The target is tumor necrosis factor, alpha-induced protein 8-like protein 2 A.

Target sequence: MEAFSSKDMAMQAQKKILSRMASKSVAQMFIDDNSSEVLDELYRVSKEHSGNRAEAQKVVKNMIKIAVKVGVLFRHEKFSAEELSIAQEFRKKLHHGAMTAISFQEVEFTFDKSVMINLLSDCRDLLLKLVEKHLTPKSLDRIRHVFNHYSNPELLTHLYDPQGNLWSNLSKICSGLNRMIEEGKL

Starting binder sequence: MREEEIIKNYKEYVTELLSENFSDKTIKRVIRIADFIVEYSEQKGLSAEEALDFIEKLIKKYRSR

Folding the sequences together gives this model.
């Protein structure tokens, strides 16, 4: 209870989602260790910025649910050719967003929260378009909740303040994103 | 004009300056950040001299770590 673990949360959410989507695929984890480490830091950022543990847990839980549901749809080839094209656009935008996030920390004077907000908005809209025919309205609301939470200008200003208390959390997030890029996953 | 030629070949420029003391993995990471700087510079309408200055500052930051 004292320590947050996105890995434990992901395992529980995955089990429940696989049962509900009538998937017979059993042992594959859709959230790997590196992703879990990034999620833990995103939890810490949300909690520290808002002071609201329950909200931070909800945001990360929604992120995990979205990732697992999209992974299931992809694995079971539920996407049309048009939707696969949208998925490719989403992956490119997510990659560009990840590199921008990393570069804003590495080249501090370039930081522009409006750029991050627009990138997150574009990613949100592409993901919604990708899954709108496959997921429930509740799941679409989870997507909006996650992306809107991190598009908060005050949160982004706090996160990217080199003198602030979230700078080390940002460094760990960026390190994880770098690893995903190096591994060809992002 | 010389800066313009260097910027056209910025990946080779970064590699040349870092190859003696840095791993291929680190060089690739710096090149990805240089990609961002070039895109940022084009979007803001910056000159080749300004873009090169940013890349050189990035390289100096890595050399001083």
């Amino acid at each position: 209870m004292e320590a947050f673990s996105s890995k434990d949360m992901a395992m529980q959410a995955q089990k429940k989602i696989l049962s509900r989507m009538a998937s017979k695929s059993v042992a594959q984890m859709f959230i790997d260790d590196n992703s879990s480490e990034v999620l833990d830091e995103l939890y810490r950022v949300s909690k520290e910025h808002s002071g609201n543990r329950a909200e931070a847990q909800k945001v990360v839980k929604n992120m995990i649910k979205i990732a697992v549901k999209v992974g299931v749809l992809f694995r079971h080839e539920k996407f049309s050719a048009e939707e696969l094209s949208i998925a490719q656009e989403f992956r490119k935008k997510l990659h560009h967003g990840a590199m921008t996030a990393i570069s804003f920390q590495e080249v501090e004077f370039t930081f522009d929260k409006s750029v991050m907000i627009n990138l997150l908005s574009d990613c949100r809209d592409l993901l919604l378009k990708l899954v709108e025919k496959h997921l429930t309205p509740k799941s679409l609301d989870r997507i909006r909740h996650v992306f809107n939470h991190y598009s908060n200008p005050e949160l982004l200003t706090h996160l990217y303040d080199p003198q602030g208390n979230l700078w080390s959390n940002l460094s760990k997030i960026c390190s994880g994103l770098n690893r995903m890029i190096e591994e060809g996953k992002l | 004009m010389r800066e313009e030629e260097i910027i056209k070949n910025y990946k080779e420029y970064v590699t040349e300056l870092l190859s003696e003391n840095f791993s291929d993995k680190t060089i690739k990471r710096v090149i990805r950040i240089a990609d961002f700087i070039v895109e940022y510079s084009e979007q803001k309408g910056l000159s080749a001299e300004e873009a090169l200055d940013f890349i050189e500052k990035l390289i100096k930051k890595y050399r001083s770590r």

The structures and effects described here are computed predictions, plausible but unverified by experiment.

## Design 1

The binder receives I33T, F36A and K61E. I33 rests against target E106, F36 against target T100, S103, F104 and T110, and K61 forms a salt bridge and a backbone hydrogen bond with E106. One would expect this variant to bind more weakly than the starting design, which remains the running best. No reliable bound arrangement emerges. Lost hydrophobic surface and a negative charge beside E106 could both contribute.

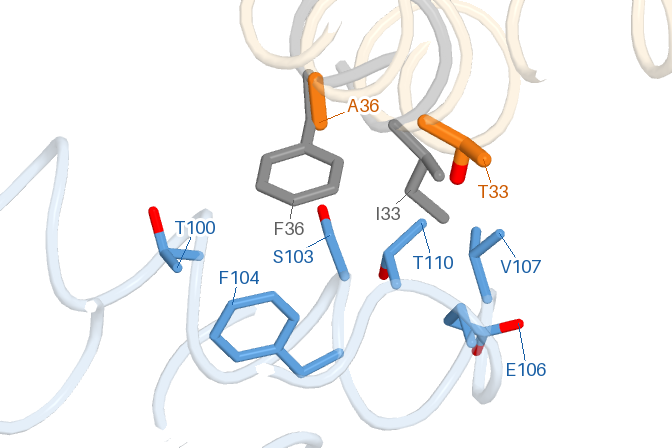
F36A and I33T, overlaid on the earlier pose near target S103, F104 and E106, with old side chains gray, new ones orange and target residues blue. Each close-up shows one of several predicted models, with close polar atoms joined by dashes; the discussion ignores those that don't recur across predictions.

## Design 2

I33N and F36Y alter the binder's contacts with target E106 and with the patch around F104. Predicted binding shows a large loss relative to the running best. The variant finds no convincing placement, perhaps because an amide and a hydroxyl are costly to bury without hydrogen-bond partners.

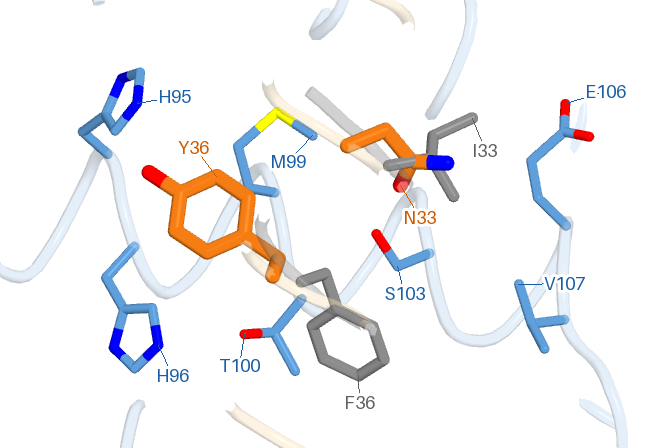
F36Y and I33N, overlaid on the earlier pose near target T100, S103 and E106.

## Design 3

E39D shortens a binder residue that only grazes target H96, and K61I replaces the lysine paired with target E106. What they produce, in the model, is much weaker binding. The complex is too uncertain to inspect, but isoleucine cannot form the lysine's salt bridge, and aspartate suits a helix less well than glutamate.

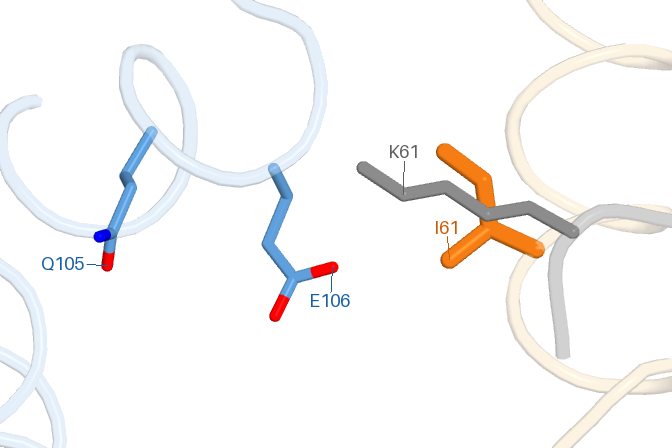
K61I beside target Q105 and E106.

## Design 4

The replacements are R32T and F54Y. Binder R32 lies along target M99 and I181 and pairs with target E182, while binder F54 meets target F109. Predicted recognition is far poorer than in the running best, with no dependable pose. Threonine lacks arginine's reach and charge, and tyrosine adds polarity at a greasy contact, so either may be responsible.

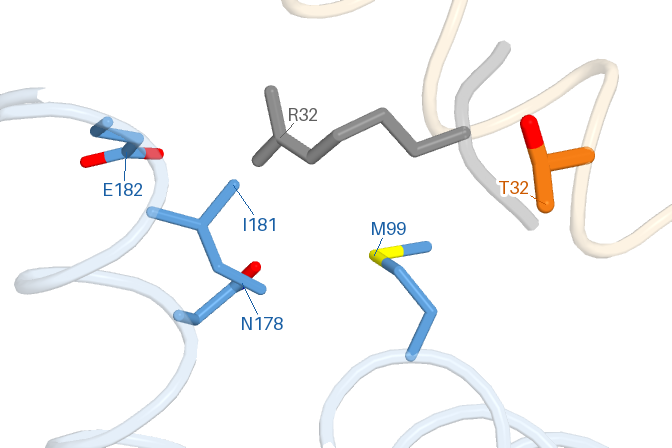
R32T beside target M99, N178, I181 and E182.

## Design 5

K25Y, F36Q and R65Y come together. Binder K25 and R65 form salt bridges with target E182 and E106 respectively, and binder F36 covers the patch around target F104. The modelled association is strongly disfavored relative to the running best. No trustworthy complex results, plausibly because charge pairing and aromatic packing are given up at once.

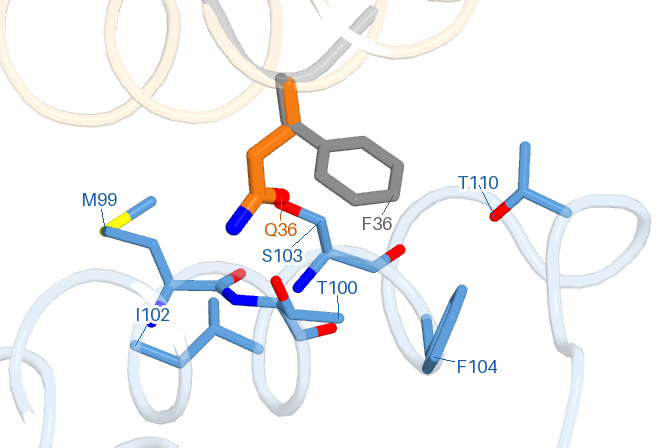
F36Q, overlaid on the earlier pose near target T100, S103, F104 and T110.

## Design 6

R32L and K61H replace the binder's partners for target E182 and E106. One would expect the variant to bind much more weakly than the running best. Its position on the target is unresolved. Leucine is neutral and histidine mostly so, which probably leaves both glutamates less well complemented.

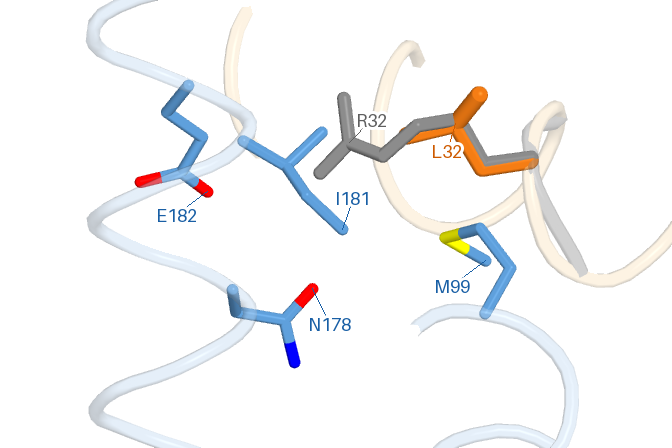
R32L, overlaid on the earlier pose near target M99, I181 and E182.

## Design 7

This design carries K25R, R29M and F54H. Binder K25 and R29 both pair with target E182, R29 also touches target N178, and F54 sits against target F109. The computed result is a large loss of binding, without a credible pose. K25R preserves charge, so the neutral methionine and the polar histidine are likelier causes, though neither is tested alone.

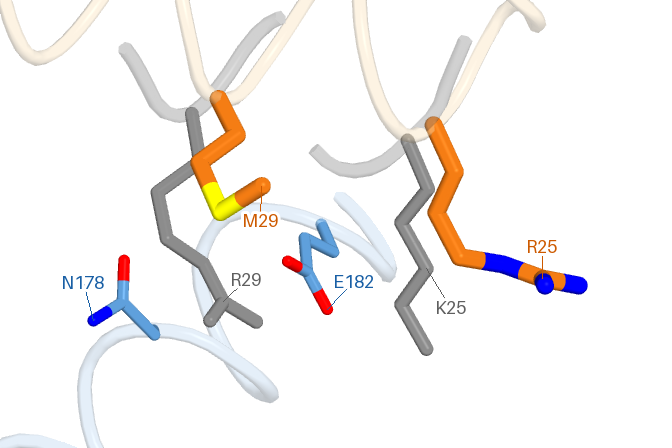
R29M and K25R, overlaid on the earlier pose near target N178 and E182.

## Design 8

R32I changes the binder arginine that spans target M99, I181 and E182, and Y40Q changes the ring resting on target T110. Together they yield much weaker predicted binding and no settled arrangement. Isoleucine offers packing but no salt bridge, and glutamine presumably covers less surface than tyrosine.

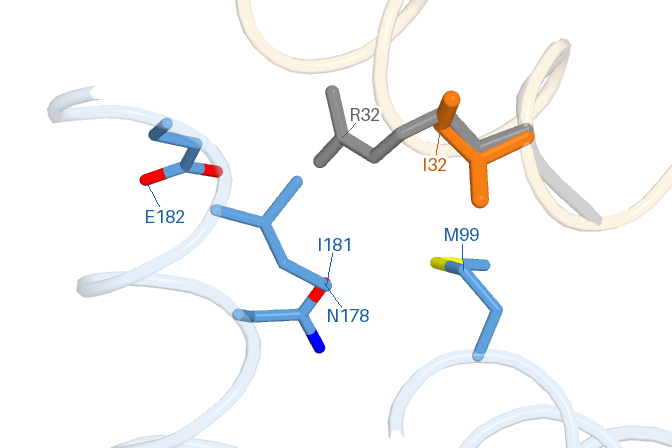
R32I, overlaid on the earlier pose near target M99, I181 and E182.

## Design 9

I37F enlarges a binder residue touching target V107, and F54I shrinks the one touching target F109. Predicted recognition is greatly improved, and this variant becomes the running best.

F37 reaches across target S103, F104, V107 and T110, while I54 settles against T110. Binder I33 gains target I102 and S103, and binder F36 gains target H96, although F36 and Y40 leave T110. The new ring probably fills space that isoleucine left open, and the smaller residue at 54 may make room for it. Their separate contributions are unknown.

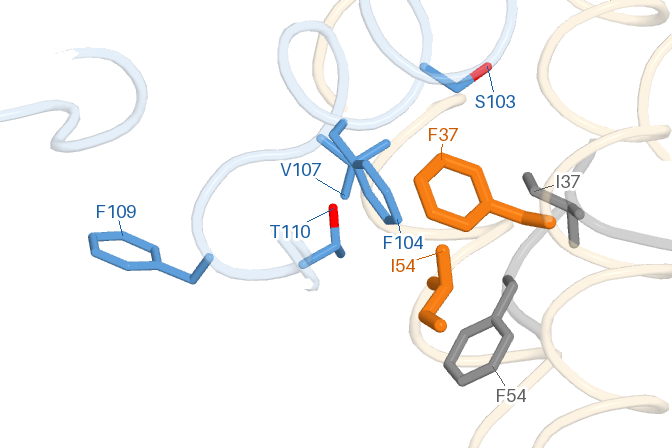
I37F and F54I among target S103, F104, V107, F109 and T110.

## Design 10

The replacements are K25E, F37L and K61R. Binder K25 pairs with target E182, F37 spans target S103, F104, V107 and T110, and K61 hydrogen-bonds to the backbone of target E106. The modelled association is strongly disfavored relative to the running best.

E25 has no lasting contact, L37 only brushes S103 and V107, and binder F36 and Y40 both lose F104. R61 adds salt bridges to target E106 and E108, but these apparently cannot offset the thinner packing and the reversed charge near E182.

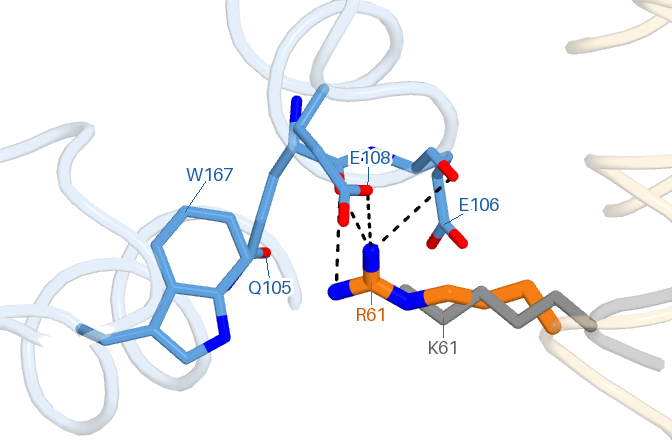
K61R beside target Q105, E106 and E108.

## Design 11

F36V, F37W and Y40F alter the binder's aromatic cluster. All three old rings touch target F104, and Y40 also meets target V115 and hydrogen-bonds to target D112. One would expect much weaker binding than with the running best. No reliable pose is found: valine may be too small, tryptophan too bulky, or the tyrosine hydroxyl missed.

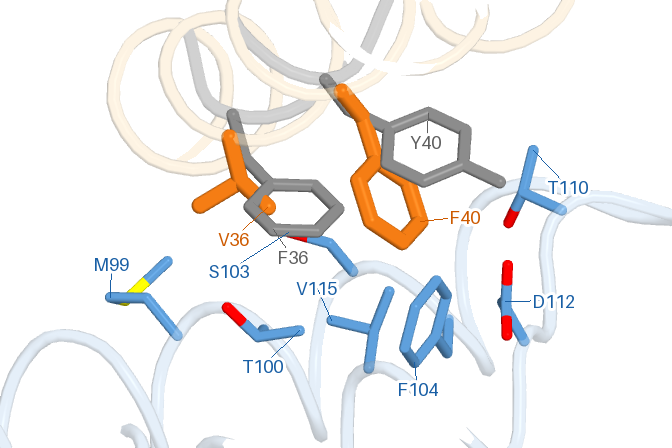
Y40F and F36V near target S103, F104, D112 and V115.

## Design 12

This design combines I33M, F36G and L58F. Binder I33 lies against target I102, S103 and E106, F36 against target H96, T100, S103 and F104, and L58 against target V107. The prediction is a large loss of binding, with the complex left undefined. Glycine removes the ring and tends to destabilize helices, making it a natural suspect, though the other replacements may also fit badly.

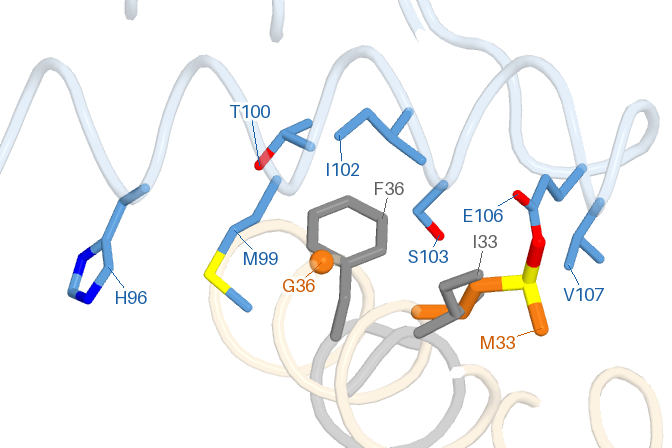
I33M and F36G near target H96, T100, I102, S103 and E106.

## Design 13

The binder receives Q43A, K57A and Y62F. Q43 has no persistent target contact, K57 touches target V107, and Y62 both rests on and hydrogen-bonds to target E106. The replacements produce tighter predicted binding, and this variant becomes the running best.

A57 and binder I54 now meet target F109, F62 stays against E106, and A43 remains off the interface. Binder Y40 trades its hydrogen bond to target D112 for one to the backbone of target T110. Binder R29 loses its salt bridge to target E182, and binder F37 leaves target F104. A small residue at 57 may let the binder's fourth helix nestle against F109, and alanine favors helices, but no single replacement can be credited.

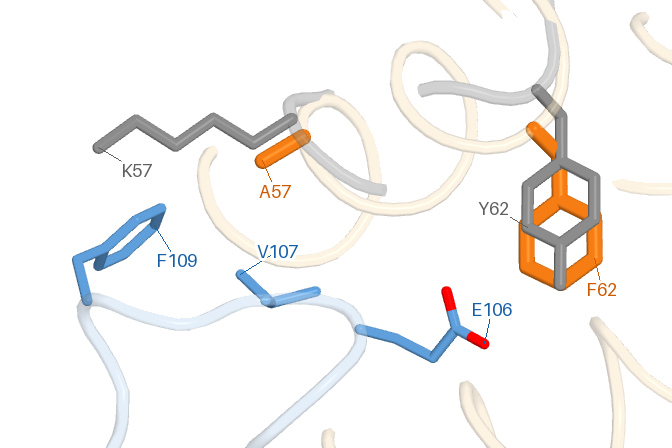
K57A and Y62F beside target E106, V107 and F109.

## Design 14

R32K, I54E and A57V are tried next. Besides touching target M99 and I181 and pairing with E182, binder R32 now hydrogen-bonds to target N178. Binder I54 and A57 both meet target F109. Predicted recognition is far poorer than in the running best, and no firm placement emerges. Glutamate is an unlikely partner for F109, valine may crowd it, and lysine keeps arginine's charge without its hydrogen-bonding geometry.

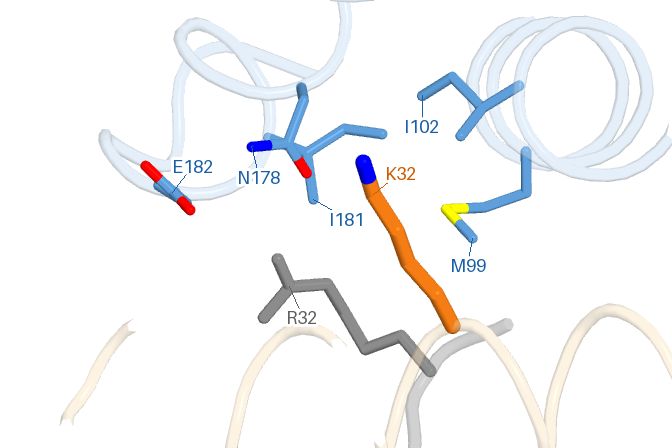
R32K, overlaid on the earlier pose near target M99, N178, I181 and E182.

## Design 15

I31V trims a binder residue with no regular target contact, and K61R replaces a lysine now paired with target E108. The computed association is about on par with the running best, which is kept.

V31 stays clear of the target. R61 retains the salt bridge, touches target V107 and hydrogen-bonds to the backbone of target E106. Either long, positive side chain seems to serve here, and the extra contacts bring no evident gain.

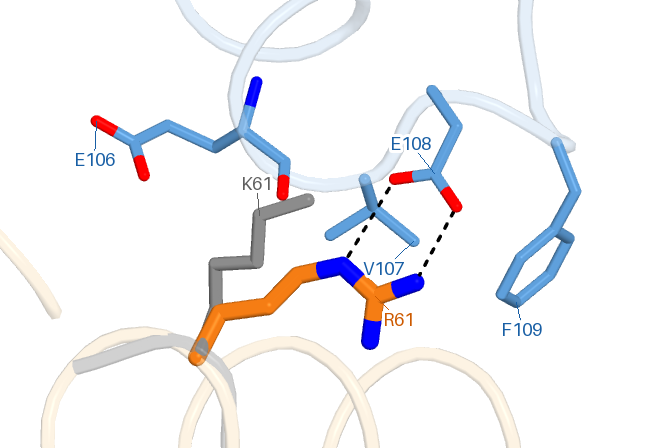
K61R beside target E106, V107 and E108.

## Design 16

R32A truncates the binder arginine engaging target M99, N178, I181 and E182, and L58Y enlarges the residue on target V107. One would expect this variant to bind much more weakly than the running best.

A32 scarcely reaches M99, while Y58 lies against target E106 and V107. Binder K25 loses its salt bridge to E182, and binder I33 and F36 lose target I102 and H96 respectively. This suggests that R32 holds that end of the helix in place, although the bulkier tyrosine could also shift the binder.

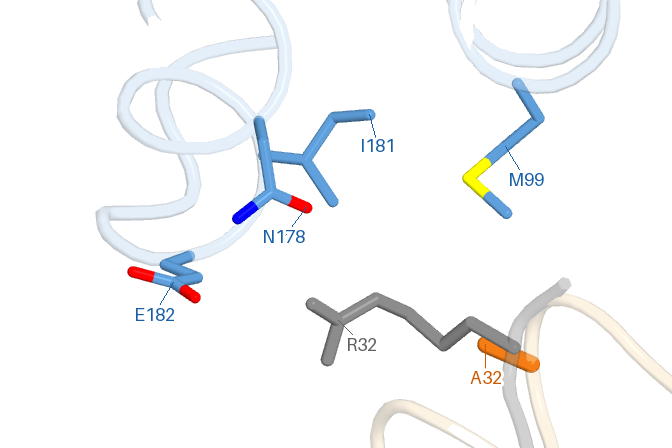
R32A beside target M99, N178, I181 and E182.

## What the target wants

Design 13 is the overall best, carrying I37F, Q43A, F54I, K57A and Y62F. It is predicted to bind far better than the start, through a confidently modelled interface.

Final binder sequence: MREEEIIKNYKEYVTELLSENFSDKTIKRVIRIADFFVEYSEAKGLSAEEALDIIEALIKKFRSR

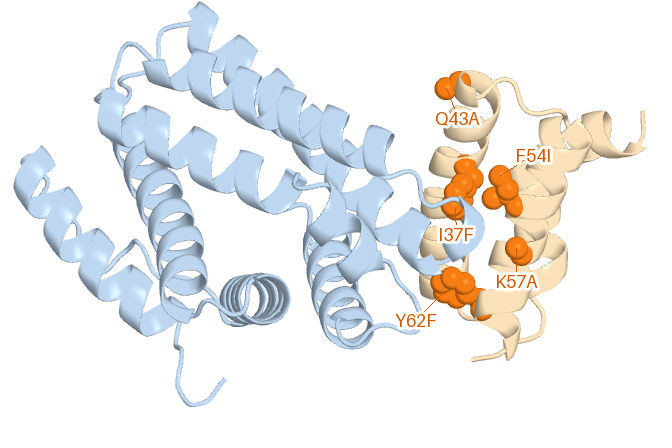
The whole final complex, with the target pale blue, the binder pale orange and the side chains that differ from the start as orange spheres.

The predictions favor a hydrophobic center on the binder's third helix, with I33, F36, F37 and Y40 covering the target from H96 to T110. Phenylalanine suits 36 and 37, and tyrosine at 40 adds a backbone hydrogen bond. On the fourth helix they favor compact nonpolar residues, I54 and A57 against target F109 and L58 against target V107, with F62 lying on target E106.

Around this center, the favored design sets positive binder residues against target acids: K25 and R32 with E182, K44 with D112, K61 with E108, and R65 with E106. Arginine looks especially valuable at 32, where it combines packing, hydrogen bonding and charge, whereas 61 appears to accept lysine or arginine.

Every replacement was made alongside others, so these preferences are inferences. With that caution, the predictions argue against replacing R32 or F36, putting polar residues at 33 or 54, enlarging 58, and removing or reversing the positive charges that face the target's glutamates.